# An antibody Fv against a Devosia RelE/ParE family toxin

The target is a type II toxin-antitoxin system RelE/ParE family toxin from Devosia.

Target sequence: MPLEINRSPKAERDAFSIWDYIAPHNPTAAEKMLRRIDKAIQMLAERPGNGRSYEEFGTGVRIFPVDNYMVFYRHSDTILTVIRILHAARDMTPDLFTD

Starting Fv: VH: DVQLQESGPSLVKPSQTLSLTCSVTGDGVTKVELSWIRKFPGNRLEYMGYVNKDGITDYNPSLKSRISITRDTSKNQYYLDLNSVTTEDTATYYCANGSLFYWGQGTLVTVSA VL: DIVLTQSPATLSVTPGNSVSLSCRASQSVESPLHWYQQKSHESPRLLIKFIDFLVSGIPSRFSGSGSGTDFTLSINSVETEDFGMYFCQQRDTYHVTFGGGTKLEIK

Computed backbone of the complex, before any changes:
Amino acid sequence: MPLEINRSPKAERDAFSIWDYIAPHNPTAAEKMLRRIDKAIQMLAERPGNGRSYEEFGTGVRIFPVDNYMVFYRHSDTILTVIRILHAARDMTPDLFTD
Amino acid sequence: DVQLQESGPSLVKPSQTLSLTCSVTGDGVTKVELSWIRKFPGNRLEYMGYVNKDGITDYNPSLKSRISITRDTSKNQYYLDLNSVTTEDTATYYCANGSLFYWGQGTLVTVSA
Amino acid sequence: DIVLTQSPATLSVTPGNSVSLSCRASQSVESPLHWYQQKSHESPRLLIKFIDFLVSGIPSRFSGSGSGTDFTLSINSVETEDFGMYFCQQRDTYHVTFGGGTKLEIK
């Protein structure tokens, strides 16, 4: 049974930013990128262990790559929480995953 | 957490300019792509156009030069101006983000003498 | 512009029965098609994005399918809360269009 998907406020803003970054030159590519990210999140809700453990940025944090983006998430027995969706070239620091 | 809310007059006279504001709120939300959509009596939806994060606009050709979408990024507000309105512009007007996944509540504008 | 033709225009159904709503595009669409529900005096609510992706919080009795020019929204065992308007939507480069809608009503 797939986990219930919750998205943090920061992950929601990340999705806005991904649209806004890609769409000015190619709205179709923006939709396709968001689709690939969302399908990966749905797969992670079924198989939450598929991402790599990344405890450096928080207890239970896992990452899963989607093209040039990284999905950061955590899970319980019932809920998948998407923490952030960040471009893979971005400098990753622990403060990106607070609040 | 991200919220969009339309505001403006509910009644506009023919030949005048319909002017609406969309206020976007949410912690850390700035300079989004913002779209305007309207729903006519009879339930037809029409996409009107957008302004993207860089300030570039694109408009539905059917609205030609009557439409202007502008913004004030310091207030996180987005504006719709529709010039030379007729009774056929009576509709509920919505703002939504660029992907159309997030919509405001809508505001009914009646164009009537 | 791509024209989206939804059929039927009105669909009368007894709660508990299953229905399918059709959306046909005048030509193949570049981006995946989306489905919205709109009840009286509400804004459109996204149900299905990207043809077949069920939005979080939407009941699992809703599903989407299709490709090319032919797309379907299915509702298994319609409930009274499901009555209202349903719209499909596509994006062709910078031009967004909506279907004319299907009204789902109680039989």
């Amino acid at each position: 049974m797939p986990l219930e998907i919750n998205r943090s406020p920061k992950a929601e803003r990340d999705a806005f930013s991904i649209w806004d970054y890609i769409a000015p030159h190619n709205p179709t590519a923006a939709e396709k990128m968001l689709r690939r990210i969302d399908k990966a999140i749905q797969m992670l809700a079924e198989r939450p262990g598929n991402g790599r453990s990344y405890e450096e940025f928080g207890t239970g944090v896992r990452i899963f790559p989607v093209d040039n983006y990284m999905v950061f998430y955590r899970h319980s027995d019932t809920i998948l929480t998407v923490i952030r969706i960040l471009h893979a070239a971005r400098d990753m620091t622990p403060d990106l995953f607070t609040d | 957490d991200v919220q969009l809310q339309e505001s403006g007059p509910s009644l506009v006279k023919p030949s005048q300019t319909l002017s609406l504001t969309c206020s976007v709120t949410g912690d850390g939300v700035t300079k989004v792509e913002l779209s305007w959509i309207r729903k006519f009596p009879g339930n037809r939806l029409e996409y009107m156009g957008y302004v993207n994060k860089d300030g570039i606009t694109d408009y539905n050709p059917s609205l030609k030069s009557r439409i202007s979408i502008t913004r004030d990024t310091s207030k996180n507000q987005y504006y719709l101006d529709l010039n030379s309105v007729t009774t056929e512009d009576t509709a509920t007007y919505y703002c939504a983000n660029g992907s159309l996944f997030y919509w405001g509540q809508g505001t009914l504008v009646t164009v009537s003498a | 512009d791509i024209v989206l033709t939804q059929s039927p225009a009105t669909l009368s159904v007894t709660p508990g029965n299953s229905v399918s709503l059709s959306c046909r595009a005048s030509q193949s669409v570049e981006s995946p098609l989306h489905w919205y529900q709109q009840k009286s005096h509400e804004s459109p609510r996204l149900l299905i994005k990207f043809i077949d992706f069920l939005v979080s919080g939407i009941p699992s009795r809703f599903s989407g399918s299709g490709s090319g020019t032919d797309f379907t929204l299915s509702i298994n065992s319609v409930e009274t809360e499901d009555f209202g308007m349903y719209f499909c939507q596509q994006r062709d480069t910078y031009h967004v269009t909506f279907g004319g809608g299907t009204k789902l009503e109680i039989k």

All structures here, and all verdicts on whether a change helps, harms or preserves binding, come from computation rather than measurement.

## CDR-L2 and the adjoining framework

The first step is L:F53I (H: and L: mark the heavy and light chains, each numbered sequentially; target residues have no prefix). L:F53, in CDR-L2, rests against helix residues D38 and Q42. The predicted binding outlook is strongly positive. Isoleucine keeps both contacts and adds K39, so a compact, branched side chain may fit this stretch of helix better than a flat ring. L:I53 enters the working design.

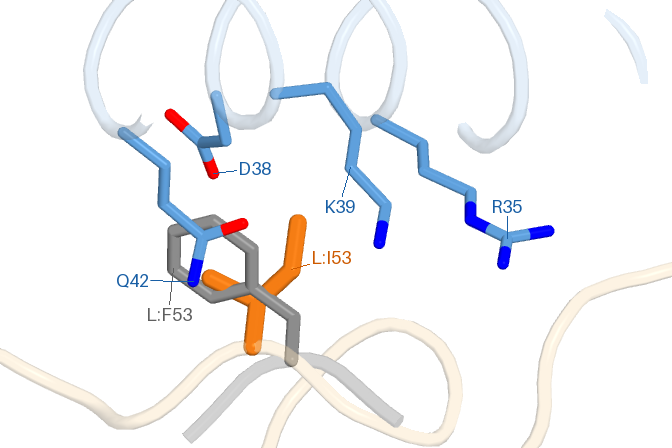
L:F53I beside R35, D38, K39 and Q42, with the old side chain gray, the new one orange and target residues blue. Here and below, any dashes link polar atoms that lie close in one sampled model; the description keeps to bonds found in a majority of the models.

Next is L:K49G. This framework lysine forms a salt bridge with D38, although it also lies near the like charge of R7. The variant is predicted to bind far less strongly, and the model cannot place it with confidence. Glycine removes the repulsion and the salt bridge together, which suggests that the bridge matters more.

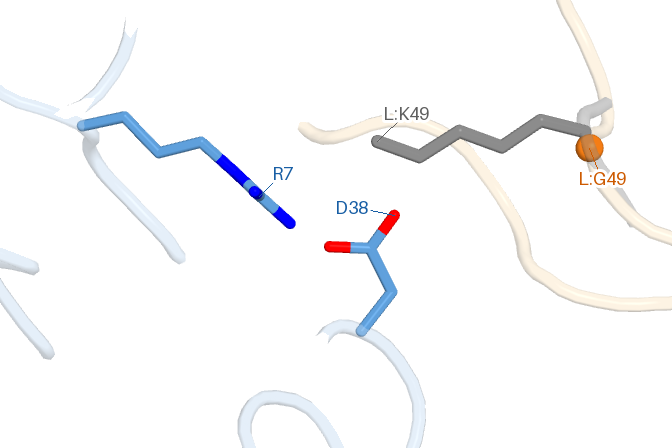
L:K49G laid onto the earlier design's pose, near R7 and D38.

L:K49P replaces the same partner of D38 with proline. The predicted hold on the target is much looser, again without a reliable pose. Both replacements lose the charge, but both also alter backbone flexibility, so the salt bridge may be only part of the explanation. L:K49 stays.

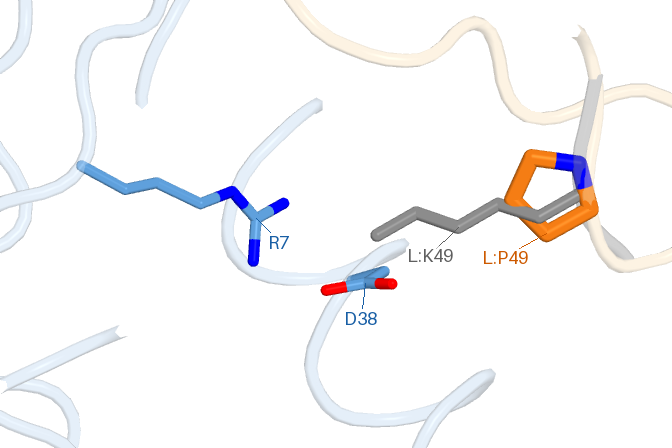
L:K49P laid onto the earlier design's pose, near R7 and D38.

## The light chain along the T28–D38 stretch

L:S31D changes a CDR-L1 serine that hydrogen-bonds to T28 and touches E31. This binder is predicted to be a weaker hit than the working design. Aspartate makes a salt bridge with R35 instead, while L:P32 loses its contact with R35 and L:H34 its hydrogen bond to E31. The new ion pair apparently fails to repay the contacts it displaces.

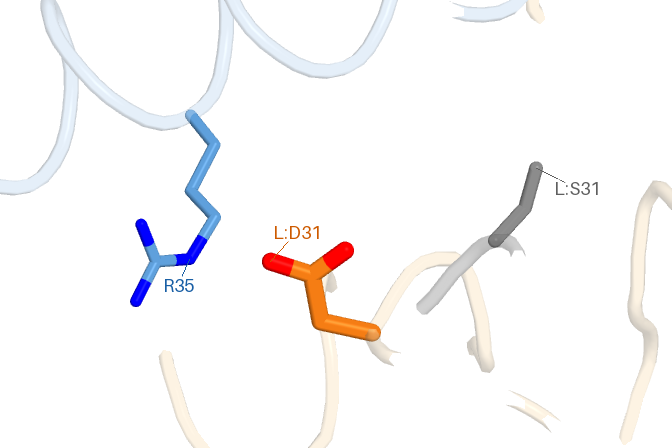
L:S31D with R35, the old binder laid onto the new pose.

L:F50E alters a CDR-L2 ring that spans E31, L34, R35 and D38. The computed binding outlook is negative. Glutamate hydrogen-bonds with R35 but gives up E31 and L34 and puts a negative charge near D38. In the heavy chain, H:V29 loses R13 and H:E33 loses W19. The ring's broad surface seems better suited to this patch than a charge.

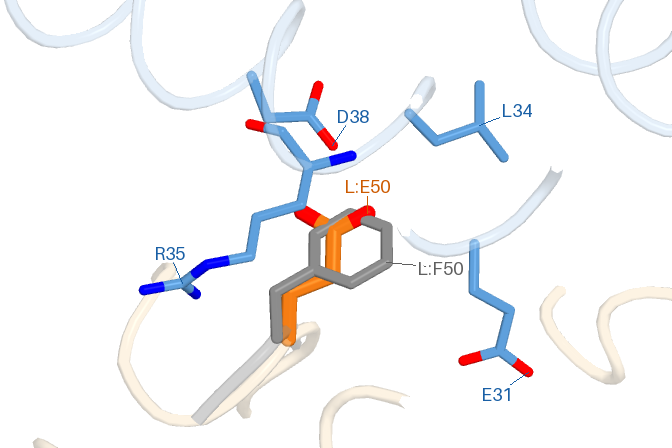
L:F50E among E31, L34, R35 and D38.

## CDR-H3 at W19

H:S99R enlarges a serine that lies against W19. The variant is predicted to bind less strongly. Arginine touches both F16 and W19, H:K53 gains a salt bridge with D20, and L:P32 reaches E31. However, H:V2 loses F16, and H:D27 and H:V29 both lose R13. The extra bulk may shift the heavy chain away from its other footholds, so serine stays.

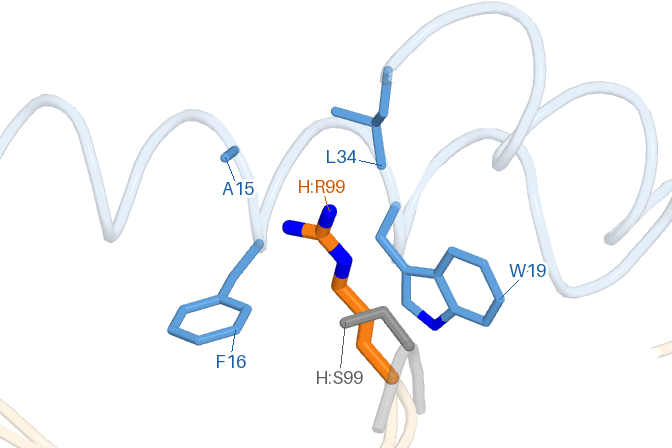
H:S99R with A15, F16, W19 and L34.

## CDR-L2 around R35

L:D52Q neutralizes an aspartate that, in the working design, forms salt bridges with both R35 and K39. The modelled grip on the target is looser. Glutamine only grazes K39, and L:S31 loses its contacts with T28 and E31. Two basic side chains a helical turn apart appear to call for an acidic partner.

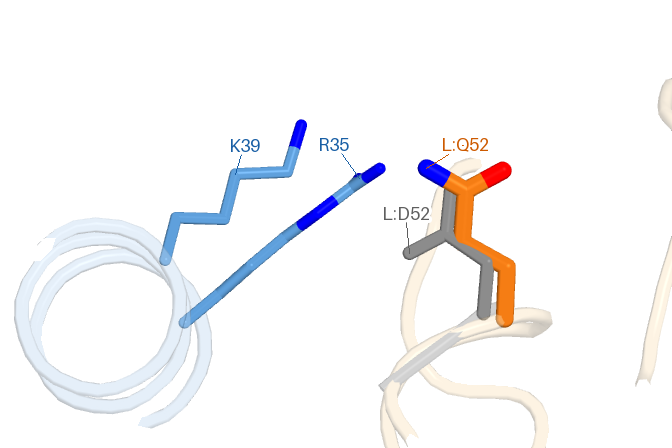
L:D52Q beside R35 and K39.

L:F50Q returns to the ring covering E31, L34, R35 and D38, this time with a neutral polar side chain. The binder is predicted to be a much weaker hit than the working design, and no dependable pose emerges. Repulsion from D38 therefore cannot be the whole problem with replacing this ring.

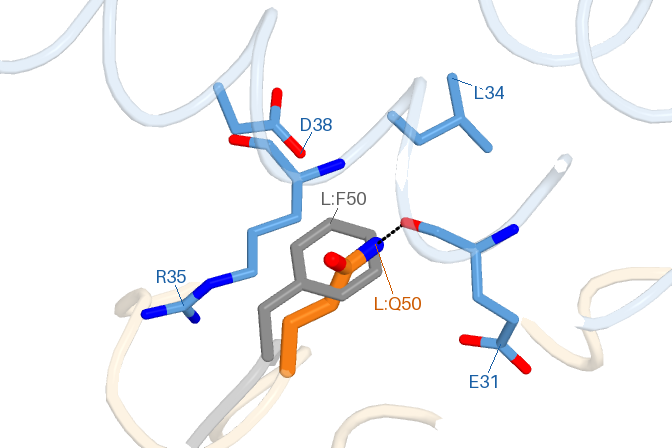
L:F50Q with E31, L34, R35 and D38.

L:F50M offers the same patch a flexible, hydrophobic side chain. The predicted outlook is strongly negative. Methionine keeps L34 and R35, with a backbone hydrogen bond to the latter, but misses E31 and D38. L:T93 gains a hydrogen bond to T28, while H:V29 loses R13 and H:E33 loses its hydrogen bonds to W19 and D20.

Acidic, polar and hydrophobic replacements all fare worse, pointing to the ring's size and shape, although the contacts do not explain why glutamate costs least. L:F50 stays.

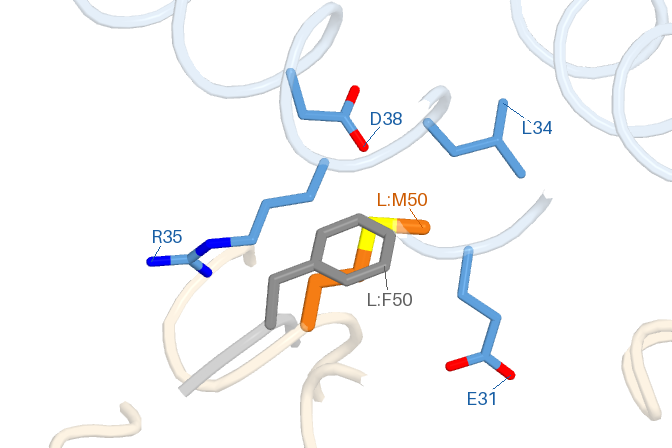
L:F50M with E31, L34, R35 and D38.

## The CDR-L1 edge

L:E30L changes a glutamate that only brushes T28 and K32. The variant is expected to bind about as strongly. Leucine is just as marginal a contact for both residues, so it seems to find little surface to bury. The change is not kept.

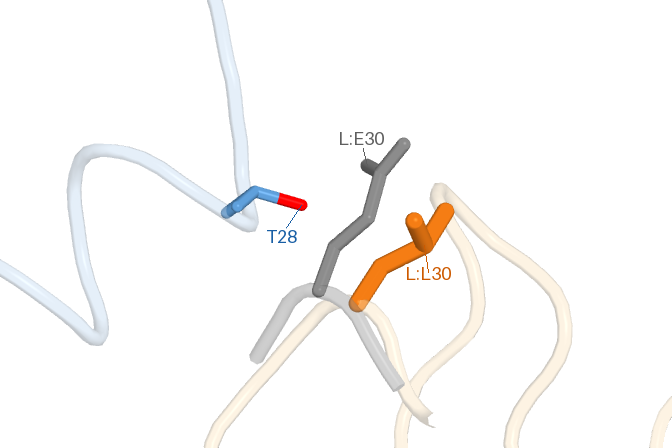
L:E30L near T28.

L:E30Q gives the same peripheral glutamate an amide in place of its acid. The predicted hold is tighter. Glutamine still only skims T28 and K32, and the hydrogen bonds from H:E33 to W19 and from L:S56 to the I5 backbone drop out. The contacts do not explain the gain, and neither does loss of charge alone, since leucine is also neutral. L:Q30 joins L:I53 in the working design.

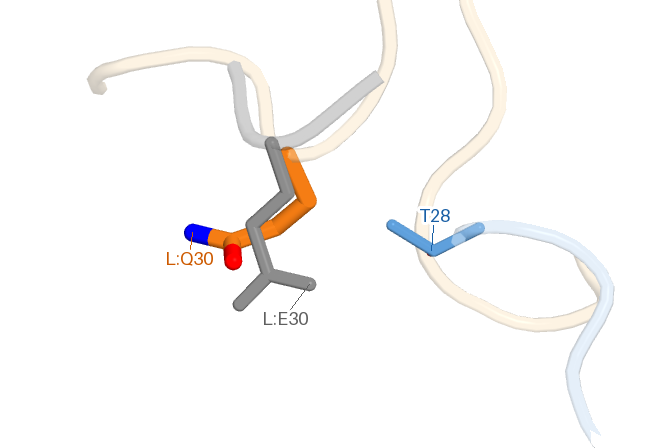
L:E30Q near T28.

## The heavy chain along the E12–D20 helix

H:V32R changes a CDR-H1 valine whose contact is with F16. This binder is predicted to be a stronger hit than the working design. Arginine keeps F16, hydrogen-bonds to S17 and forms a salt bridge with D20. H:V2 reaches R13 and H:E33 regains its hydrogen bond to W19, though H:D27 loses R13 and H:V29 loses R13 and F16.

Arginine plausibly suits this spot because its aliphatic stem can lie against the ring while its charged tip reaches polar partners. H:R32 is carried forward.

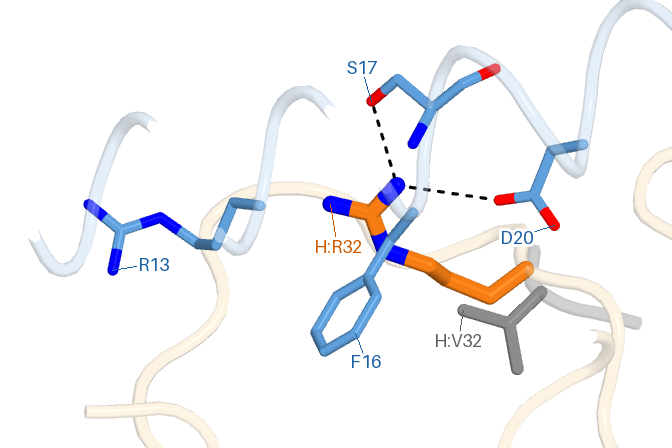
H:V32R with R13, F16, S17 and D20.

H:Y102F removes the hydroxyl from a CDR-H3 tyrosine that hydrogen-bonds to E12 and leans on F16. The computed binding outlook is neutral. Phenylalanine keeps the F16 contact without the hydrogen bond, suggesting that the hydroxyl adds little. The working design retains tyrosine.

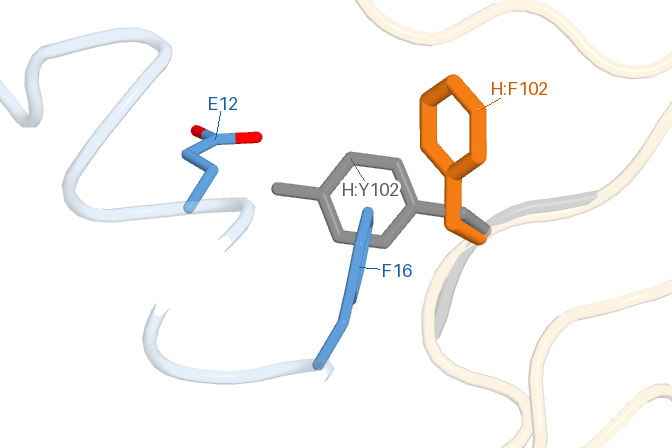
H:Y102F beside E12 and F16.

## CDR-L3 and CDR-H2, from W19 to E31

L:R91V shortens a CDR-L3 arginine that lies against W19 and forms a salt bridge with E31. The variant is expected to bind far less strongly, and its placement on the target is uncertain. Valine presumably lacks both the reach and the charge to link these two residues.

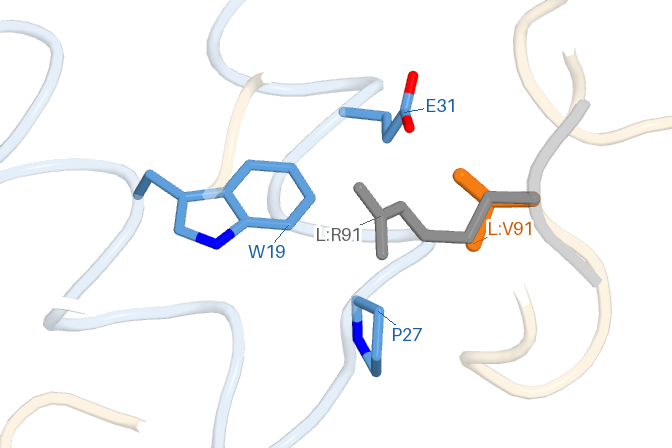
L:R91V laid onto the earlier design's pose, with W19, P27 and E31.

H:N52H puts a ring in place of a CDR-H2 asparagine that touches P24. The predicted hold is much looser. Histidine still meets P24, and L:Y94 gains a hydrogen bond to the P24 backbone and a contact with P27, while H:R32 loses its packing against D20. Crowding is possible, but these modest shifts do not account for so large a drop. H:N52 stays.

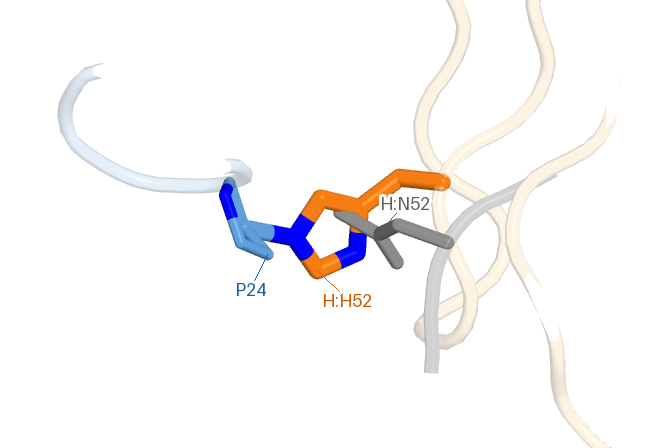
H:N52H beside P24.

L:R91Q replaces the arginine between W19 and E31 with a fairly long but uncharged side chain. This binder is predicted to be a much weaker hit than the working design, and the model settles on no trustworthy pose. As with valine, the likely loss is a positive charge long enough to reach E31 while covering W19. L:R91 stays.

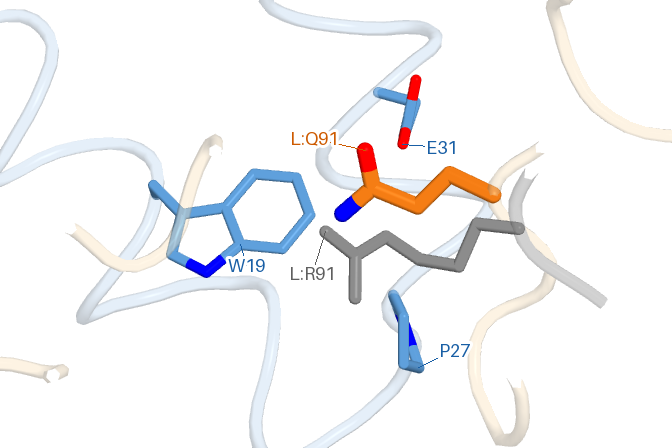
L:R91Q laid onto the earlier design's pose, with W19, P27 and E31.

## What the target asks of a binder

The best design overall combines L:F53I, L:E30Q and H:V32R. It is predicted to bind far better than the starting Fv, with a confidently modelled interface.

Final Fv: VH: DVQLQESGPSLVKPSQTLSLTCSVTGDGVTKRELSWIRKFPGNRLEYMGYVNKDGITDYNPSLKSRISITRDTSKNQYYLDLNSVTTEDTATYYCANGSLFYWGQGTLVTVSA VL: DIVLTQSPATLSVTPGNSVSLSCRASQSVQSPLHWYQQKSHESPRLLIKFIDILVSGIPSRFSGSGSGTDFTLSINSVETEDFGMYFCQQRDTYHVTFGGGTKLEIK

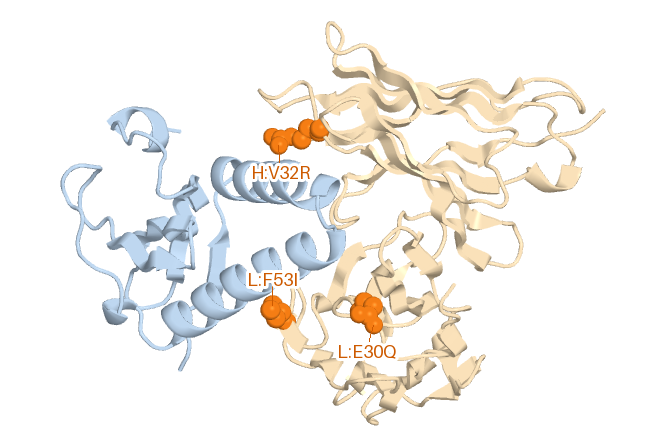
The final complex, with the target pale blue, the binder pale orange and the side chains that differ from the start as orange spheres.

The predictions favor matching the charges on the target's helices: H:R32 with D20, L:R91 with E31, L:K49 with D38, and L:D52 with R35 and K39. Both arginines also lie against aromatic residues, F16 and W19 respectively.

They also favor specific shapes: an aromatic ring at L:50 over L34 and R35, and a branched aliphatic side chain at L:53 against D38, K39 and Q42. Small polar residues are preferred at L:31, H:52 and H:99. At the edges, H:102 accepts either tyrosine or phenylalanine, and L:30 prefers glutamine for reasons that remain unclear.

The changes to avoid, by these predictions, are removing the paired charges, replacing the L:50 ring, and adding bulk at H:52 or H:99. A new salt bridge is no guarantee of a gain, as L:S31D shows, so weigh each new contact against what the rest of the interface gives up.